The target was the C-terminal all-alpha domain of a tetracycline repressor from Actinomycetes.

Target sequence: MDEAFGVDTAAVPDGSWQDRVGVLVQRMRTAIGGHPAVVPLLPVHRHRSPTVLRWTETVLGVLAEAGFAGTRRVVALRALLAYAVGAIQLEHLGPLSGSGTDAMSGLSPAEFPHLSATATDARQVGPDAEFDGGLDLLLRGLAVSSD

Starting nanobody, numbered sequentially along the chain: DVQLVESGGGLVQAGGSLRVSCAASGRTSDLSQMGWFRQAPGKEREFVAAIFLRTLLTYYADSVKGRFTISRDSAKNTVYLQMNSLKPEDTAVYYCAAADVREYPELKEVKDVDYWGQGTQVTVSS

A model of the two together, with the target as the first chain:
């Protein structure tokens, strides 16, 4: 677990809290992208890894500086983790990820107009654009959410 | 509205280095990617390099990989293109480009660009 999650939390670039979280989340994605079997274990075993604990503490510190406190910070952290773990797992589903998109693009537009159009468009979205875009949507939602 | 302003172009000998920069202003929070295209005389405008603004992931045209590096200074809303080992074939007008957050294709084609700068000339003498 620790060897797979070797994330450098030092030297996070200056910028908004969204920029700093973005860098930290991408570093996690890069670190575990070579070890996809670790991804399902992160939510269960995070307390056993000093590296995961340090990454989490750093993210929480950035969120605190941005004004997240109490249950808002808990929800923000969990949303970021759920997105990151889920997106990485979907990226590493192996041979079905591309094939599933291809199979759906052949569906009848008369029966599945939205699904067939979405499947066609999905071929133009690479994994990096998808990850960046989803993370950006989440961070924008966290920024305007005031519960 | 977003405005992009390039600077740093000039004349350099083959094998040399040059850094161009692009400062973004206006509604820069609406941007998802920034990058560089170039247009040599008599040729179509072509992709050079781009950076995702949230994750800072970068990608390059094959012709410049290993020689060019794109980076971002988010505090200044500025993107840089460091060009090393320059060749006469790199001579072109270099345009800053940006994409709106609402579209997610990579910045690889002119049709994917939502905002352009005015361009800065880079000339590599043999």
């Amino acid at each position: 677990m620790d060897e797979a999650f070797g994330v450098d939390t030092a030297a996070v670039p200056d910028g908004s809290w969204q920029d700093r979280v973005g860098v930290l989340v991408q570093r996690m994605r890069t670190a575990i992208g070579g070890h996809p079997a670790v991804v399902p274990l992160l939510p269960v075993h995070r307390h056993r890894s000093p590296t995961v604990l340090r990454w989490t503490e750093t993210v929480l510190g950035v969120l605190a500086e941005a004004g997240f406190a109490g249950t808002r910070r808990v929800v923000a952290l969990r949303a970021l983790l759920a997105y990151a773990v889920g997106a990485i797992q979907l990226e590493h589903l192996g041979p079905l990820s591309g094939s599933g998109t291809d199979a759906m693009s052949g569906l009848s537009p008369a029966e599945f107009p939205h699904l067939s159009a979405t499947a066609t468009d999905a071929r133009q979205v690479g994994p990096d654009a998808e990850f960046d875009g989803g993370l950006d949507l989440l961070l924008r939602g966290l920024a305007v959410s005031s519960d | 509205d977003v405005q992009l302003v390039e600077s740093g172009g000039g004349l350099v000998q083959a094998g040399g280095s040059l850094r161009v920069s692009c400062a973004a202003s206006g509604r820069t929070s609406d941007l998802s990617q920034m990058g560089w295209f170039r247009q040599a005389p008599g040729k179509e405008r072509e992709f050079v390099a781009a950076i995702f603004l949230r994750t800072l992931l970068t990608y390059y045209a094959d012709s410049v990989k290993g020689r060019f590096t794109i980076s971002r200074d988010s505090a200044k809303n500025t993107v840089y293109l460091q060009m090393n080992s320059l060749k006469p074939e790199d001579t072109a007008v270099y345009y800053c480009a940006a994409a709106d957050v609402r579209e997610y294709p990579e910045l690889k084609e002119v049709k994917d660009v939502d905002y352009w700068g005015q361009g800065t000339q880079v000339t590599v003498s043999s």

All structures and outcomes were computed rather than measured, with each effect inferred by comparing predicted interfaces.

The first round introduced L57Y in CDR2, which was predicted to render the binder far less potent than the starting design. Leu57 had rested against target Gln26 and Asp128, whereas with tyrosine the nanobody could not be placed on the target with confidence. The ring may have been too bulky for this site, and the starting sequence remained the working design.

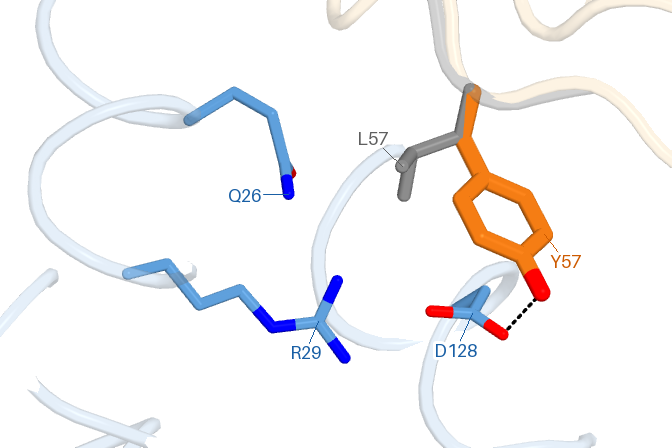
L57Y beside target Gln26, Arg29 and Asp128, with the old side chain in gray, the new one in orange and target residues in blue. Dashes in these pictures mark polar contacts in a single prediction; the discussion ignores those that don't recur across predictions.

For L57R, the prediction was again greatly weakened binding. Although arginine could in principle pair with target Asp128, no reliable binding mode emerged. Both replacements were larger and more polar than leucine, suggesting that the position suited a compact hydrophobic residue. Leu57 was kept.

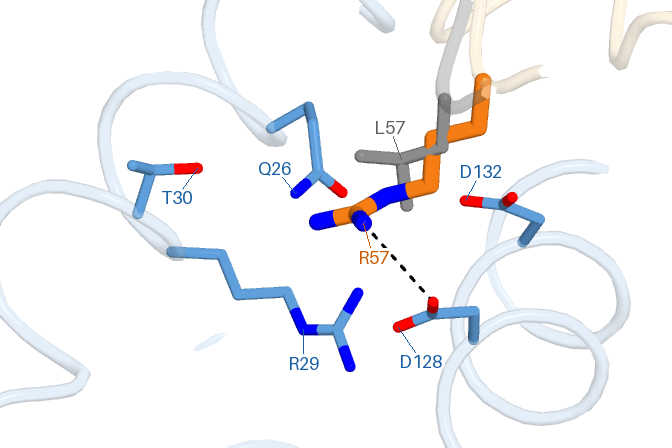
L57R with target Gln26, Arg29, Thr30, Asp128 and Asp132.

L53K, also in CDR2, was predicted to favor complex formation. Leu53 had only grazed target Asp19 and Asp132, while the lysine lay against target Asp136 and formed a salt bridge with it. Matching this acidic surface probably outweighed both the lysine's proximity to target Arg140 and the loss of a salt bridge between binder framework Arg72 and target Asp19. Binder Arg54 also ceased to sit near the like charge of Arg140. L53K entered the working design.

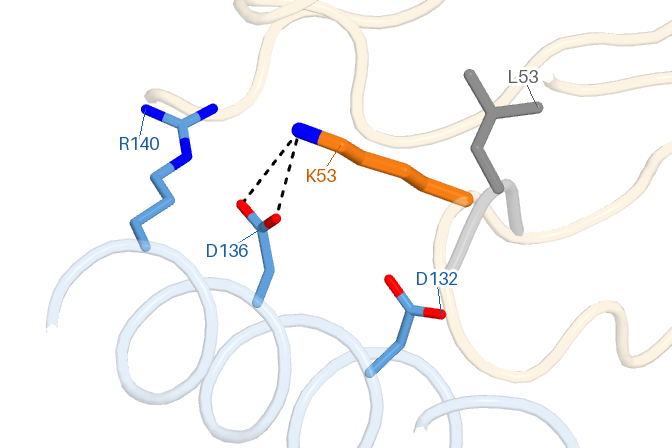
L53K with target Asp132, Asp136 and Arg140.

Between the working design and its CDR3 variant P105V, the better predicted binder was the variant. Proline had made only marginal contact with target Gln124, and valine packed against it. That closer fit may have helped, as may releasing the loop from proline's backbone constraint. The mutation was carried forward.

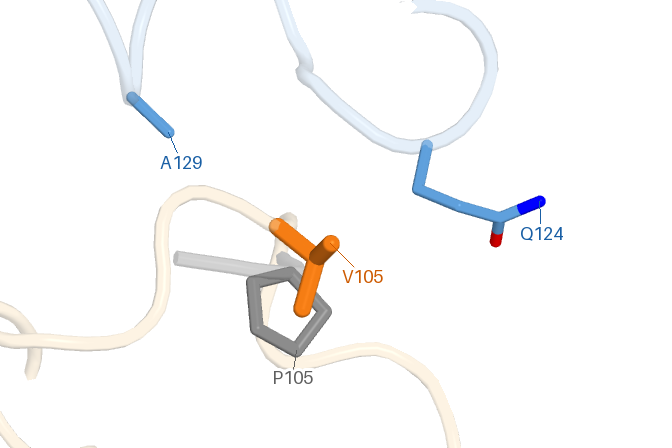
P105V with target Gln124 and Ala129.

T55Y in CDR2 was predicted to make the binder far less potent than the working design. Thr55 had fitted against target Gln26 and Phe131 and hydrogen-bonded to target Asp132 through both backbone and side chain. Tyrosine touched Gln26 and Asp132 but made neither bond, and binder Lys53 lost its salt bridge to target Asp136. New contacts from binder Val101 and Glu106 did not compensate. The large ring probably displaced a closely seated loop, and threonine was retained.

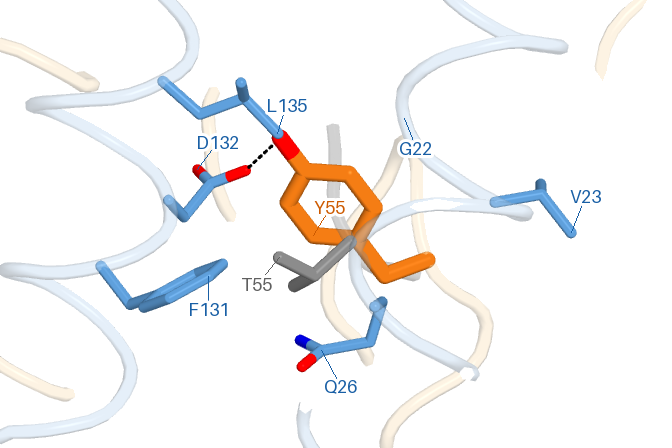
T55Y with target Gly22, Val23, Gln26, Phe131, Asp132 and Leu135.

With F52D in CDR2, computed binding was severely weakened. Phe52 had covered target Asp128, Ala129 and Asp132 along a helix, and its replacement left no dependable model of the complex. Aspartate removed a broad packing surface and presumably brought a negative charge close to two others, so it was discarded.

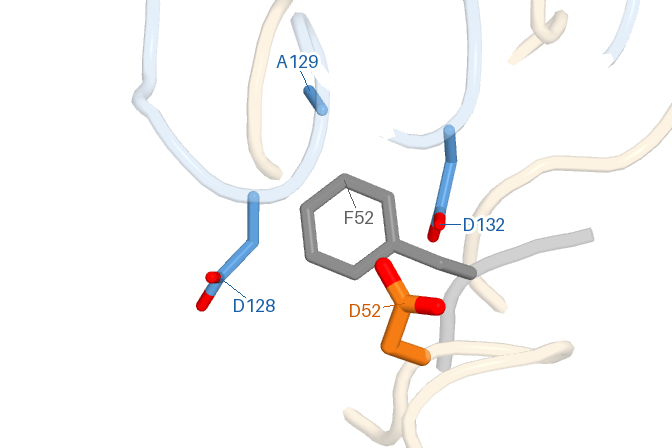
F52D with target Asp128, Ala129 and Asp132.

Y104K in CDR3 likely disfavored complex formation, according to the prediction. Tyr104 had packed against target Val125 and Gly133 and shared a main-chain hydrogen bond with target Gly126. Lysine kept only the Val125 contact, although binder Ser74 gained a hydrogen bond to target Asp19. A flexible, charged chain seemed a poor substitute for a ring over the flat surface that glycine leaves on a helix. Tyrosine stayed.

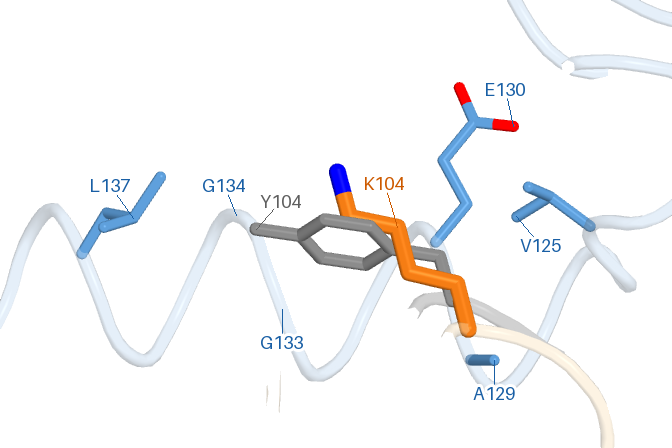
Y104K with target residues including Val125, Ala129 and Gly133.

Of the working design and its CDR1 variant Q33P, the variant was expected to bind better. Gln33 had scarcely reached target Ala129, and proline made no persistent target contact, so direct interactions did not explain the gain. Elsewhere, binder Ser32 acquired a hydrogen bond to target Asp132, and binder Tyr59 both packed against and hydrogen-bonded to target Asp128. Proline may have acted indirectly by shaping the loop. Q33P joined L53K+P105V in the working design.

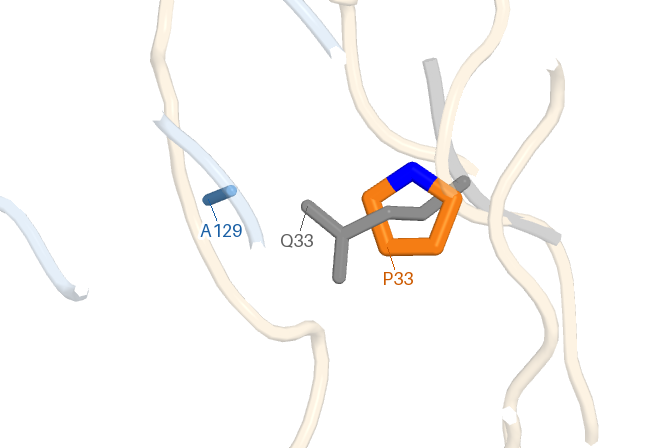
Q33P with target Ala129.

V101I in CDR3 left the binder's predicted potency about equal to that of the working design. Valine had skimmed target Asp132, Gly133, Asp136 and Arg140, and the larger isoleucine settled against Gly133 and Asp136. Meanwhile, binder Arg102 lost its interactions with target Gly133, Asp136 and Leu137. One set of contacts had apparently been exchanged for another, and the mutation was not adopted.

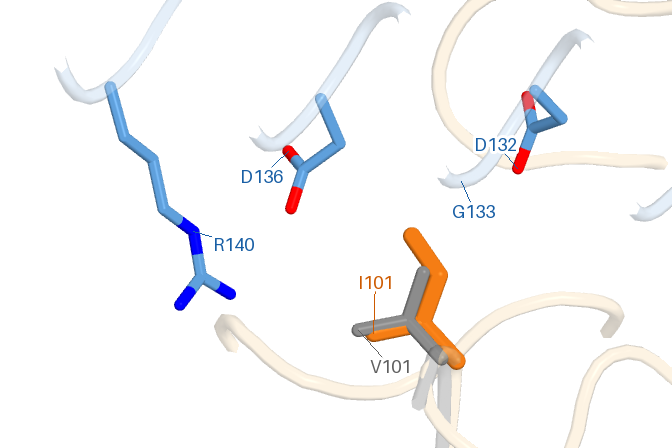
V101I with target Asp132, Gly133, Asp136 and Arg140.

For F52Y, modelled binding was essentially unchanged. Tyrosine covered target Asp128, Ala129 and Asp132 just as phenylalanine had. The backbone of binder Lys53 gained a hydrogen bond to Asp132, while binder Tyr59 disengaged from Asp128. Taken with F52D, this suggested that the ring mattered and an added hydroxyl was merely tolerated. Phe52 remained.

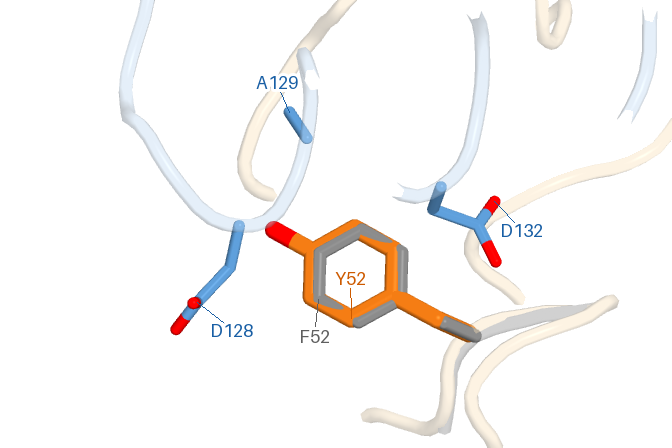
F52Y with target Asp128, Ala129 and Asp132.

R102F in CDR3 was predicted to leave complex formation largely unaffected. Arg102 had formed a salt bridge with target Asp136, bonded to the backbone of target Gly133 and touched target Leu137, but lay near the positive charge of target Arg140. Phenylalanine packed against Leu137 and Arg140. Added packing and relief from repulsion may have balanced the lost polar interactions. The working design kept arginine.

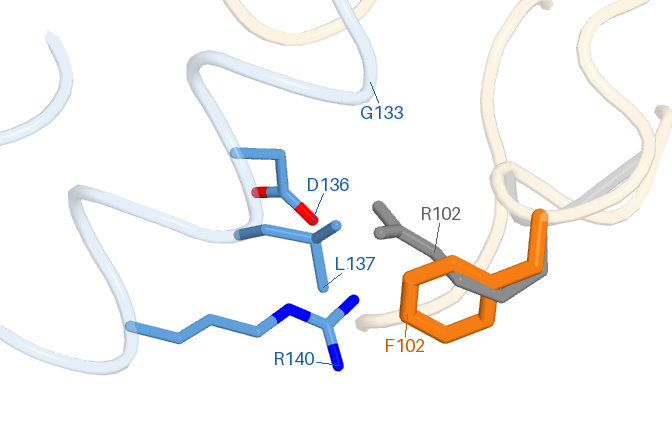
R102F with target Gly133, Asp136, Leu137 and Arg140.

When the CDR2 variant L56N was compared with the working design, neither was clearly the better predicted binder. Leu56 had leaned on target Val23, which asparagine hardly reached. This hydrophobic contact therefore appeared to contribute little, and the mutation was set aside.

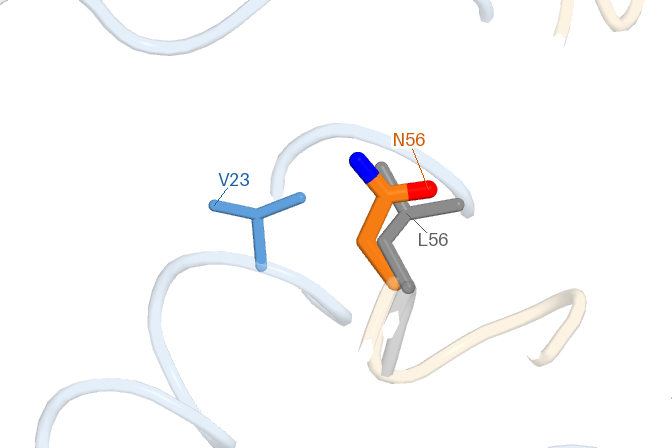
L56N with target Val23.

V105I was expected to leave the binder about as potent as before. In the working design of this round, Val105 only brushed target Ala129, and isoleucine did the same. Binder Tyr104 and Glu106 gained contacts with target Gly126. At target Asp132, a backbone hydrogen bond from binder Lys53 appeared as the side-chain bond from binder Thr55 disappeared, and binder Tyr59 left target Asp128. These shifts brought no net benefit, so valine stayed.

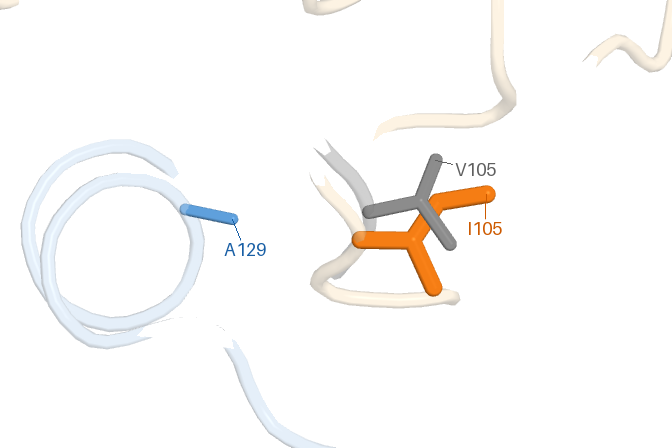
V105I with target Ala129.

The prediction for L56S was little change in binding. Like asparagine, serine gave up most of leucine's contact with target Val23, and binder Arg102 also lost its hydrogen bond to target Gly133. Tolerance of a second small polar residue reinforced the view that position 56 was permissive. Leucine was left in place.

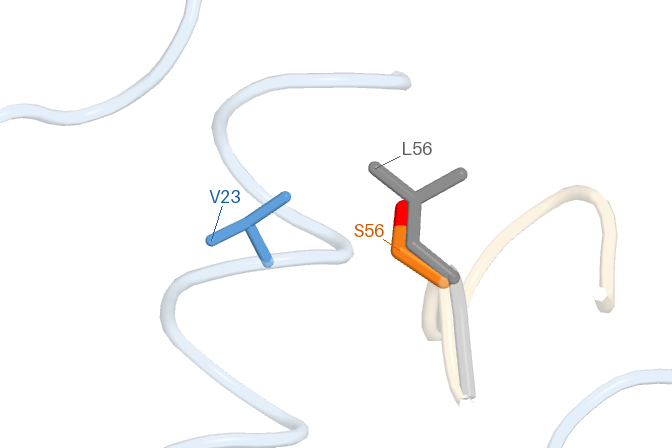
L56S with target Val23.

S29E in CDR1 had no appreciable effect on predicted complex formation. Both residues hydrogen-bonded to target Arg140 through the binder backbone, an interaction that requires no particular side chain. Glutamate added packing against Arg140 but formed no salt bridge despite its opposite charge, and binder Arg102 again lost its bond to target Gly133. Serine was retained.

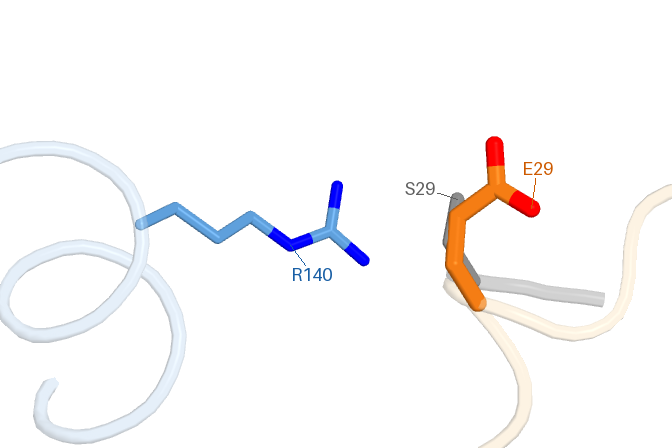
S29E with target Arg140.

Of the working design and the Y104S variant, the working design was the better predicted binder and was kept. Tyr104 by now lay across target Ala129 and Gly133, whereas serine made only glancing contacts with target Gln124, Val125, Gly126 and Ala129. Binder Tyr59 and Arg102 also lost interactions, but the same losses had been tolerated in other rounds, making the missing ring the likelier cause.

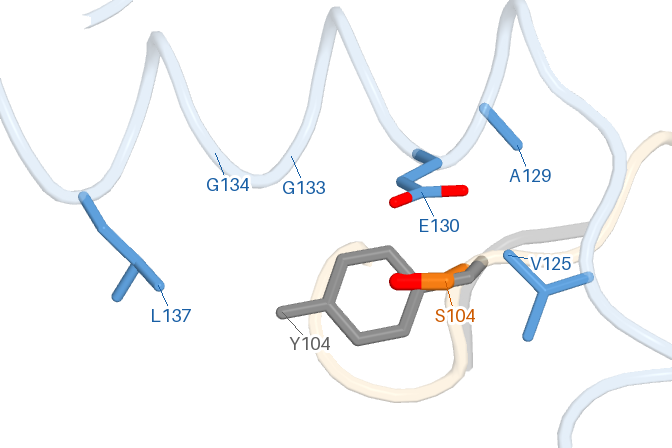
Y104S with target residues including Val125, Ala129 and Gly133.

R54K in CDR2 was predicted to render the binder less potent than the working design. Arg54 had formed salt bridges with both target Asp19 and Asp136 while packing against target Gln18, Leu135, Asp136 and Leu139. Lysine preserved the Asp19 bridge and the backbone bond to target Asp132, but lost the Asp136 bridge and the contacts with Gln18 and Leu135. Charge alone seemed insufficient, probably because arginine's broad guanidinium group could span both acids. The mutation was rejected.

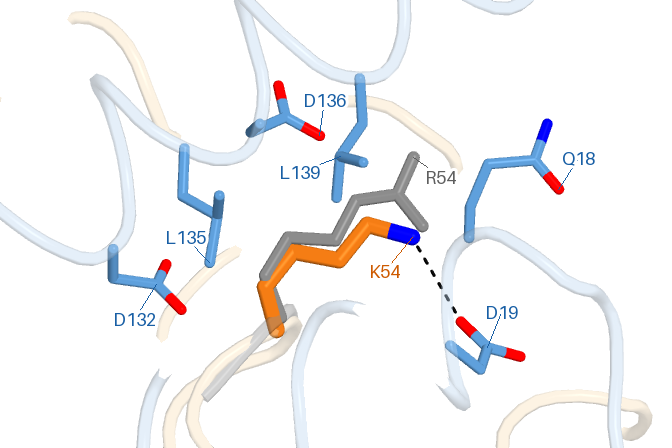
R54K with target Gln18, Asp19, Asp132, Leu135, Asp136 and Leu139.

With Y104F, computed binding was about the same as for the working design. Phenylalanine reproduced tyrosine's packing against target Ala129 and Gly133, although binder Arg102 lost its contacts with target Gly133, Asp136 and Leu137. Alongside the lysine and serine results, this implied that the ring was valuable and the hydroxyl dispensable. Tyrosine was kept.

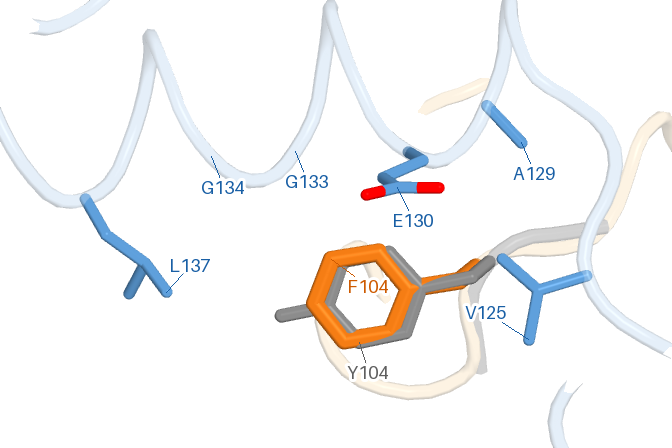
Y104F with target residues including Ala129, Gly133 and Leu137.

The best design overall was Q33P+L53K+P105V. It was predicted to bind far better than the starting nanobody, although its interface was modelled with only moderate confidence.

Final sequence: DVQLVESGGGLVQAGGSLRVSCAASGRTSDLSPMGWFRQAPGKEREFVAAIFKRTLLTYYADSVKGRFTISRDSAKNTVYLQMNSLKPEDTAVYYCAAADVREYVELKEVKDVDYWGQGTQVTVSS

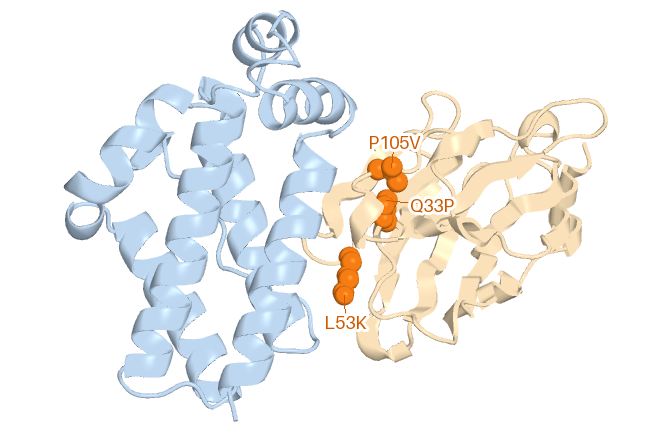
The final complex, with the target in pale blue, the binder in pale orange and the side chains of Q33P+L53K+P105V as orange spheres.

Taken together, the predictions favored a binder whose CDR2 closely complemented the acidic helical face formed by target Asp128, Asp132 and Asp136, together with nearby target Asp19. On the binder, this meant an aromatic ring at position 52, lysine at 53, arginine rather than lysine at 54, a small hydrogen-bonding threonine at 55 and a compact leucine at 57. In CDR3, they favored tyrosine or phenylalanine at 104 to cover target Ala129 and Gly133. Proline at binder position 33 and valine at 105 also helped, perhaps through loop shape since neither made substantial contact in the final complex, and isoleucine served about equally well at 105.

Binder positions 29, 56, 101 and 102 tolerated the replacements tried without improving, so an added contact did not by itself signal stronger predicted binding. The changes to avoid, on this computed evidence, were bulkier residues at 55 or 57, an acidic residue at 52, loss of the guanidinium group at 54 and loss of the ring at 104.